# A nanobody against the LprI domain

The starting design was a 115-residue nanobody set against a largely helical face of its target, a lysozyme inhibitor LprI N-terminal domain-containing protein from Alteromonadales.

Target: MTKSNYLLKLTAIVLLTTSQYSFADEACTLAAKATTDEAKRYIQCLDSQIDKAKQAQGSWIQKRKYELTKSQESTGNTQVLPLFMRSIKNNEKYLESACQWRYLIKLPNATTAAISYKLCEIELINQFTESLKHPF

Starting design: QVQLQESGGGLVQPGGSLRLSCAASGSVSSIKFIGWYRQPPGKQREWVATISSDGSTYYADSVKGRFAISRDNAKNTVYLQMNDLKPEDTAVYYCNANSNGGLSWGQGTQVTVSS

Predicted starting complex, target first:
Amino acid sequence: MTKSNYLLKLTAIVLLTTSQYSFADEACTLAAKATTDEAKRYIQCLDSQIDKAKQAQGSWIQKRKYELTKSQESTGNTQVLPLFMRSIKNNEKYLESACQWRYLIKLPNATTAAISYKLCEIELINQFTESLKHPF
Amino acid sequence: QVQLQESGGGLVQPGGSLRLSCAASGSVSSIKFIGWYRQPPGKQREWVATISSDGSTYYADSVKGRFAISRDNAKNTVYLQMNDLKPEDTAVYYCNANSNGGLSWGQGTQVTVSS
């Protein structure tokens, strides 16, 4: 009786939780001497990471926009929300120029250039999202 | 997904001109860069020119002043105007796009510069 209960507990806890979360959050990796197919799959993985980062940032933008809209309704201060929205536009412009030179410096290798640009995108999207999380 | 099709290659005499076209279809609004590359006979593929989504243009030293890259957004087409062509410009020319859907290549168009 005690042995069977113990085995069921151990098996259920370890196998189910680690497998699901590891698969969902697996980082993109590329071997030093990657084949063309490995590089293509790596780029697809980076594009998936960009989509995740954009979704997370979008959620935080909507959260802050809602909070600032409520603050405007309660205080009458109409200046904050437009400044917030301007910062979002300016971050998009900054990201483009900041990542563009990282692409160009890798030419003539088109694959390496694409990878460099996408890694830069992930980093800068995540950095701006972290700034949105700061309390006010 | 972005699909690319090159056209405009052909046979031309030294000193002549050609204009290559790279027509893009699919997820064209996600394109960040379109570039021209060329592969001379028996040599590795080399970079020629790039245009970014903001319209900035960049060239390899070997083609500066002779080649011009441009874009027609209405037609989703990038052009490579090649002037003062030389025998060493003989190659298969490929366009390439970096987009949110990955890195895409066209099939290539042959340019031959010969007397």

Numbering is sequential along each chain and follows no antibody scheme. In CDR1, F33 lay against target Q100, Y103 and Y117. CDR2 hydrogen-bonded to target E96 and Q100, while CDR3 covered target A110, T111 and A114 and made backbone hydrogen bonds to target D47 and K118. Framework residues Y37, W47 and W105 rested on a patch formed by target L107, P108 and A110.

All structures and outcomes here were computed, and none was measured by experiment. Each variant was built on and compared with the template, meaning the best design so far.

## CDR3 near target D47 and A110

The G102->A variant was predicted to lose affinity. The glycine backbone had hydrogen-bonded to target D47. Glycine permits backbone shapes that alanine disfavors, which may have mattered, but the variant could not be placed reliably enough to tell.

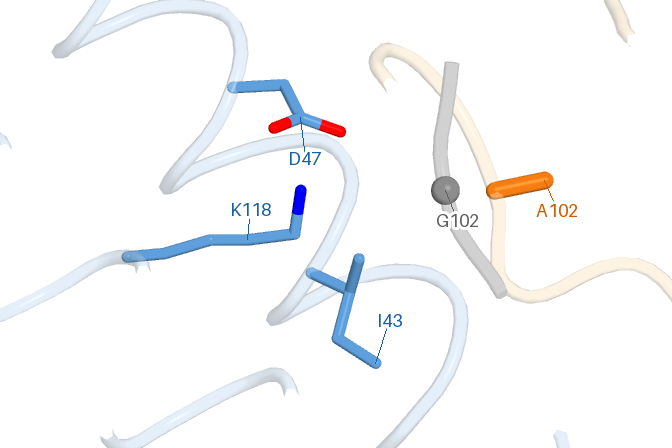
G102->A with target I43, D47 and K118, showing the old side chain in gray, the new in orange and target residues in blue. In every panel, a dashed line is a polar contact in that particular model; the text follows the consensus of the predictions, so the two can differ.

Relative to the template, L103->D was expected to bind worse. Leucine had rested against target A110 and T111, whereas aspartate only grazed them and target I43. A short, charged side chain was probably a poor cover for this largely nonpolar patch.

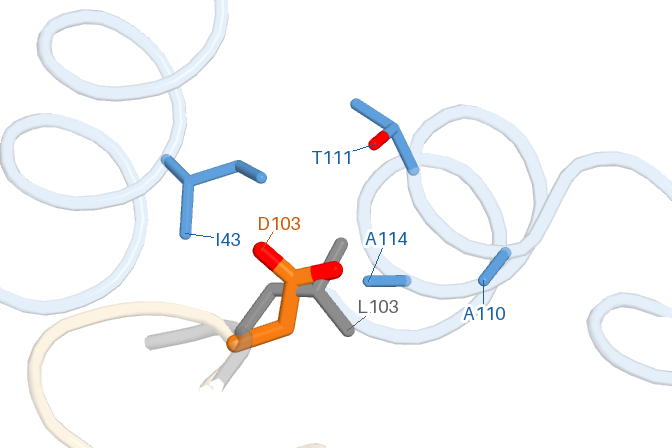
L103->D with target I43, A110, T111 and A114.

## CDR2 around target E96 and Q100

In the model, the D54->G variant engaged the target less strongly than the template did. Aspartate had hydrogen-bonded to target Q100, though close to the negative charge of target E96. Glycine removed that repulsion, its backbone and binder S52 bonded to target E96, and binder Y37 reached target L107. These gains apparently did not repay the lost Q100 bond or the added loop flexibility.

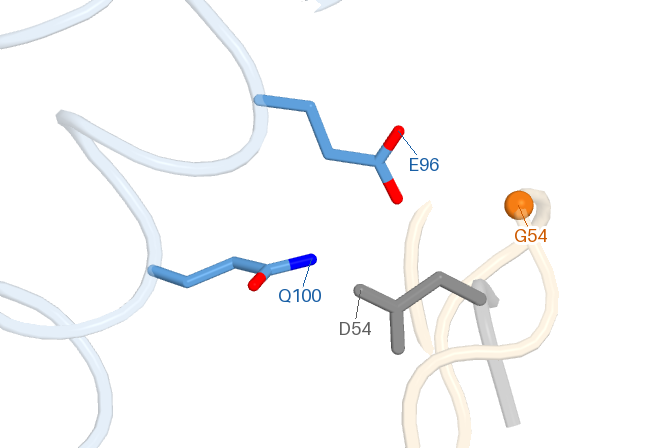
D54->G with target E96 and Q100.

For S56->M, predicted binding was flat. Serine and methionine each only brushed target Q100, so the longer side chain seemed to find nothing more to hold. The template kept serine.

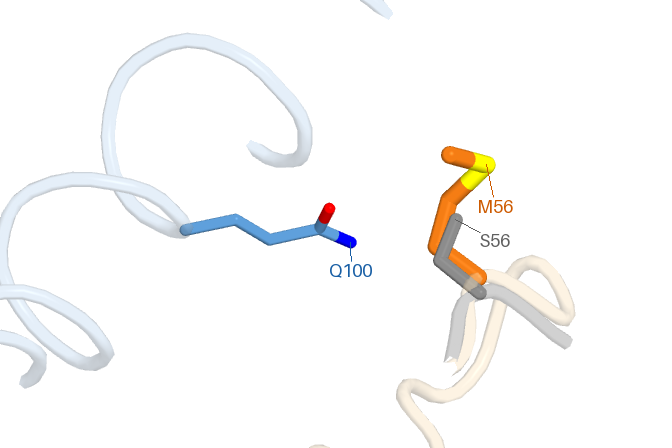
S56->M with target Q100.

Introduced into the binder, S52->N gave a severely compromised predicted affinity. Serine had made only glancing contact with target Q100. Asparagine may have been too bulky for this spot, but the variant yielded no trustworthy structure to confirm that.

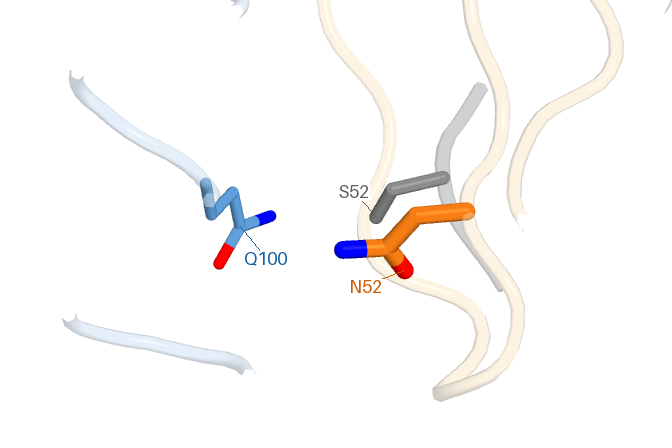
S52->N with target Q100.

The S52->A variant gained predicted affinity and became the template. Alanine touched target Q100 as lightly as serine had, so the contacts did not explain the gain. Taken with the asparagine result, it suggested a preference for a small, nonpolar side chain.

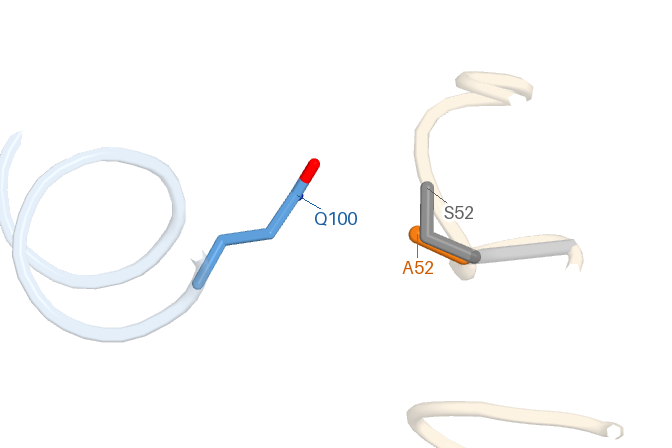
S52->A with target Q100.

Relative to this template, Y58->V was expected to bind worse. Tyrosine had hydrogen-bonded to target Q100 and lain against both it and target L104. Valine merely skimmed target L104 and L107, and binder D54 lost a backbone bond to target E96. Binder T50 and A52 settled against target L107 and Q100, respectively, but apparently could not replace the reach and hydroxyl of tyrosine.

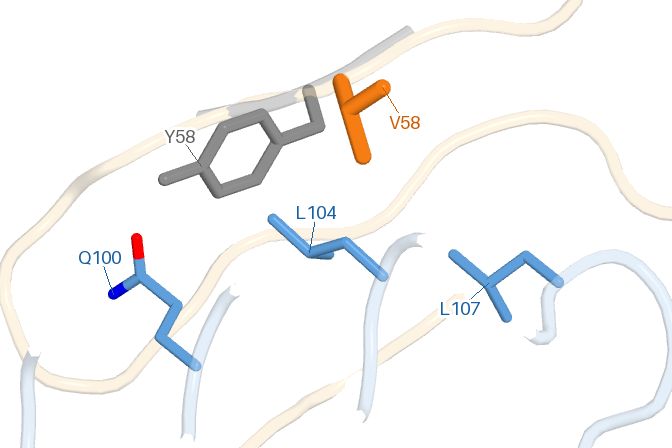
Y58->V with target Q100, L104 and L107.

The S53->P variant was modelled to engage the target about as strongly as the template did, and was not kept. Proline traded serine's hydrogen bond to target E96 for packing, and binder D54 lost both its backbone bond and its charge conflict with that glutamate. Binder K32 gained a salt bridge to target E121, while binder A52 and S56 gained contacts with target Q100. The gains and losses plausibly cancelled.

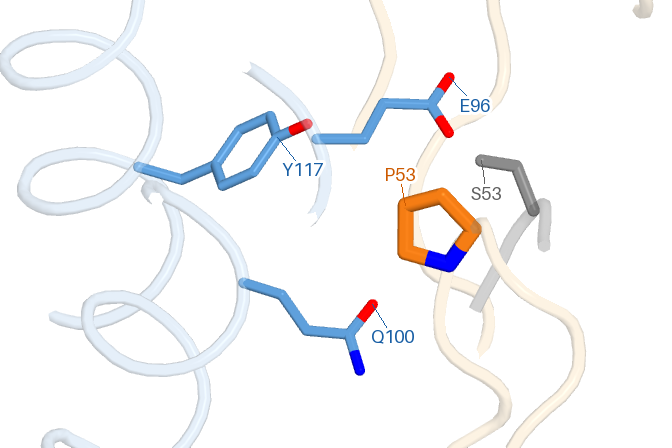
S53->P with target E96, Q100 and Y117.

For D54->R, predicted binding was down. Arginine turned the repulsion with target E96 into a salt bridge, but approached the positive target K93. Binder positions 54 and 58 both lost their hydrogen bonds to target Q100, and binder F33 lost its packing there. Despite new contacts elsewhere, this echoed the glycine variant: holding Q100 seemed to matter more than relieving the charge conflict.

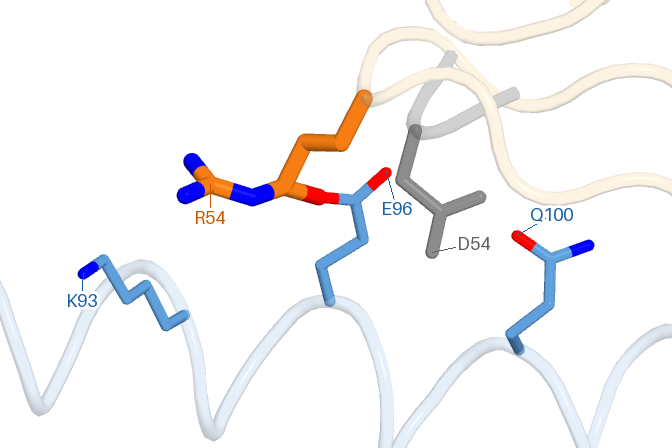
D54->R with target K93, E96 and Q100.

Introduced into the binder, S53->N left computed affinity roughly conserved, and was not kept. Asparagine scarcely reached target E96, to which serine had bonded, and binder D54 again lost both its backbone bond and its repulsion there. As with proline, the serine hydrogen bond appeared dispensable.

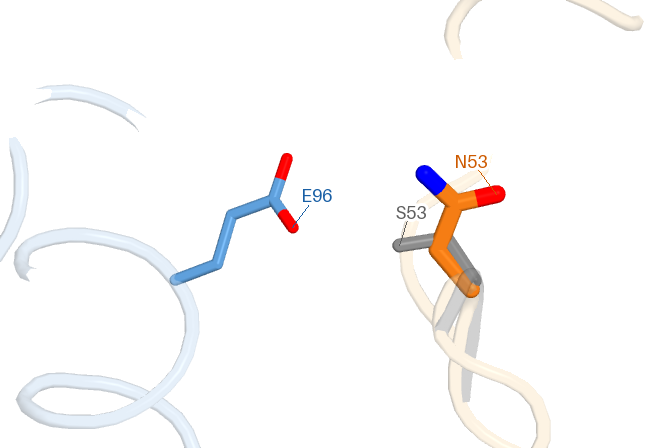
S53->N with target E96.

## CDR1 against target Y103 and Y117

The F33->L variant gained predicted affinity, and L33 joined A52 in the template. Leucine kept phenylalanine's contacts with target Y103 and Y117 but released target Q100. Binder A52 now pressed against that glutamine, and binder L103 reached target A114. Two CDR2 hydrogen bonds to target E96 disappeared, as did the contact between binder N98 and target Y103. The smaller hydrophobic side chain may have let the neighboring loops seat better.

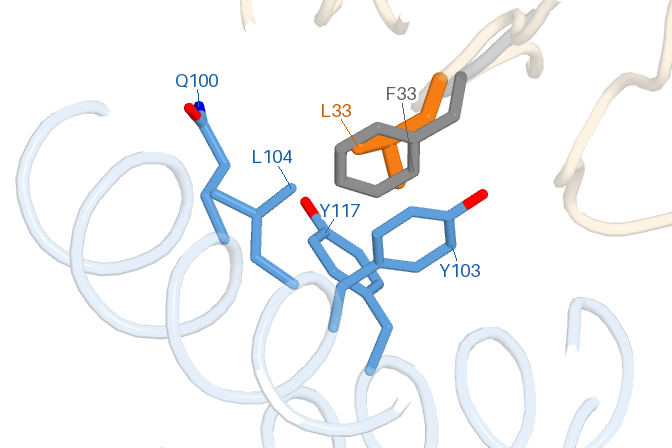
F33->L with target Q100, Y103, L104 and Y117.

## CDR3 along the helix bearing target A110 and A114

Relative to the template, N96->M was expected to bind worse. Both side chains only grazed target Y103 and A110, and binder G101 even gained a backbone hydrogen bond to target D47. The contacts left this loss unexplained.

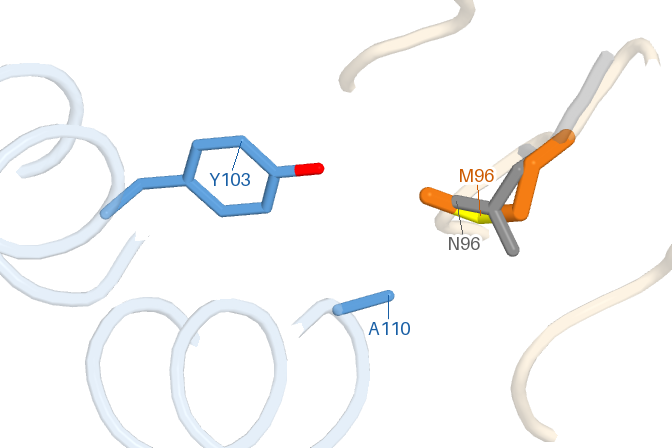
N96->M with target Y103 and A110.

In the model, the L103->I variant engaged the target about as strongly as the template did. Isoleucine gave up target A110 but still covered target T111 and A114, suggesting that a similarly sized hydrophobic residue sufficed. The template kept leucine.

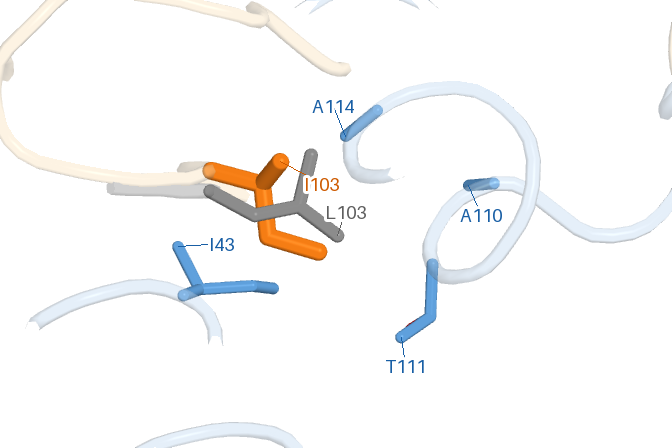
L103->I with target I43, A110, T111 and A114.

For L103->R, predicted binding was sharply down. Arginine touched and hydrogen-bonded to target T111 but abandoned target A110 and A114. Renewed contact between binder N98 and target Y103 did not rescue it. With aspartate also disfavored, this patch appeared to suit hydrocarbon better than either charge.

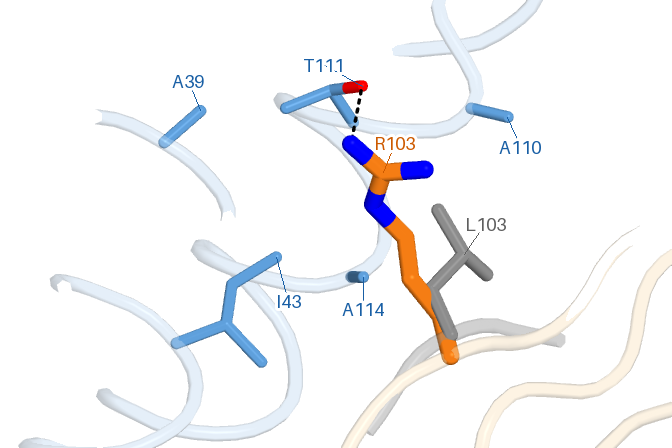
L103->R with target A39, I43, A110, T111 and A114.

Introduced into the binder, N96->G compromised the computed affinity. Asparagine's faint contacts with target Y103 and A110 vanished, and binder L103 slipped off target T111 and A114. Since methionine had also fared worse, asparagine's particular size and polarity may have supported the shape of CDR3.

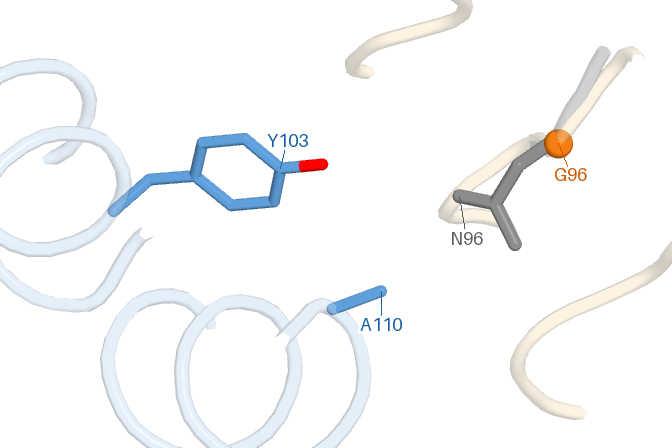
N96->G with target Y103 and A110.

The N98->V variant gained predicted affinity and became the template. Asparagine had lain against target A114 and hydrogen-bonded to target K118, while valine kept only the packing. A nonpolar partner for the alanine's methyl group was plausibly worth more than that polar bond.

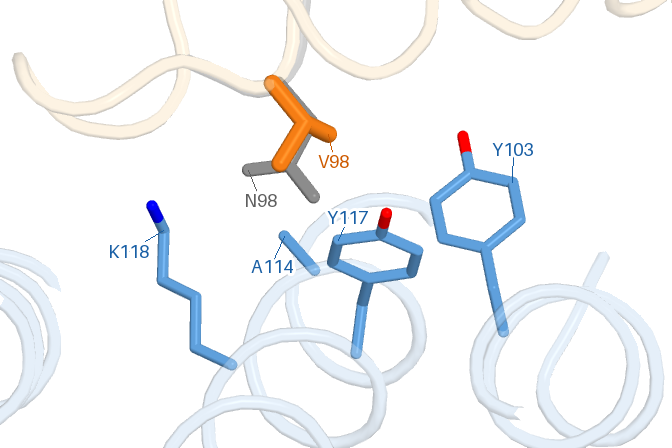
N98->V with target Y103, A114, Y117 and K118.

## The interface as a whole

The best design carried F33->L + S52->A + N98->V. It was predicted to bind far better than the starting design, and its interface was modelled with confidence.

Final design: QVQLQESGGGLVQPGGSLRLSCAASGSVSSIKLIGWYRQPPGKQREWVATIASDGSTYYADSVKGRFAISRDNAKNTVYLQMNDLKPEDTAVYYCNAVSNGGLSWGQGTQVTVSS

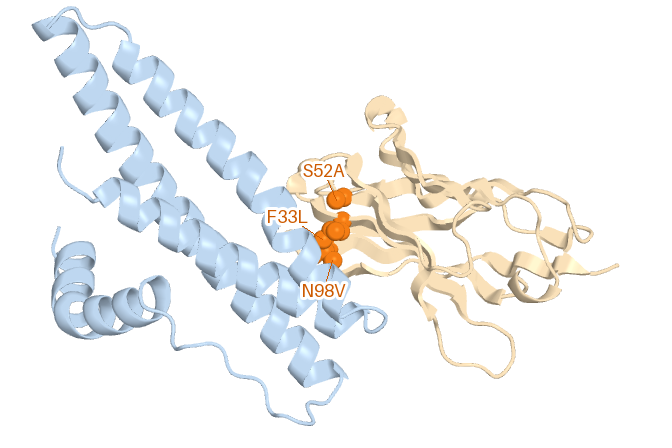
The final complex, with the target in pale blue, the binder in pale orange and the side chains changed from the start as orange spheres.

The predictions favored compact nonpolar side chains at three binder positions: leucine at 33 against target Y103 and Y117, alanine at 52 beside target Q100, and valine at 98 on target A114. They also favored leucine or isoleucine at binder 103, asparagine at binder 96, and binder D54 and Y58 as hydrogen-bond partners for target Q100. Binder G102, with its backbone bond to target D47, was preferred to alanine. Framework Y37, W47 and W105 covered target L107, P108 and A110, but were never varied.

Binder positions 53 and 56 tolerated the swaps tried. The changes to avoid, by these predictions, were a charge at binder 103, a larger residue at 52, a short side chain at 58, and giving up the bonds to target Q100 to ease the repulsion with target E96.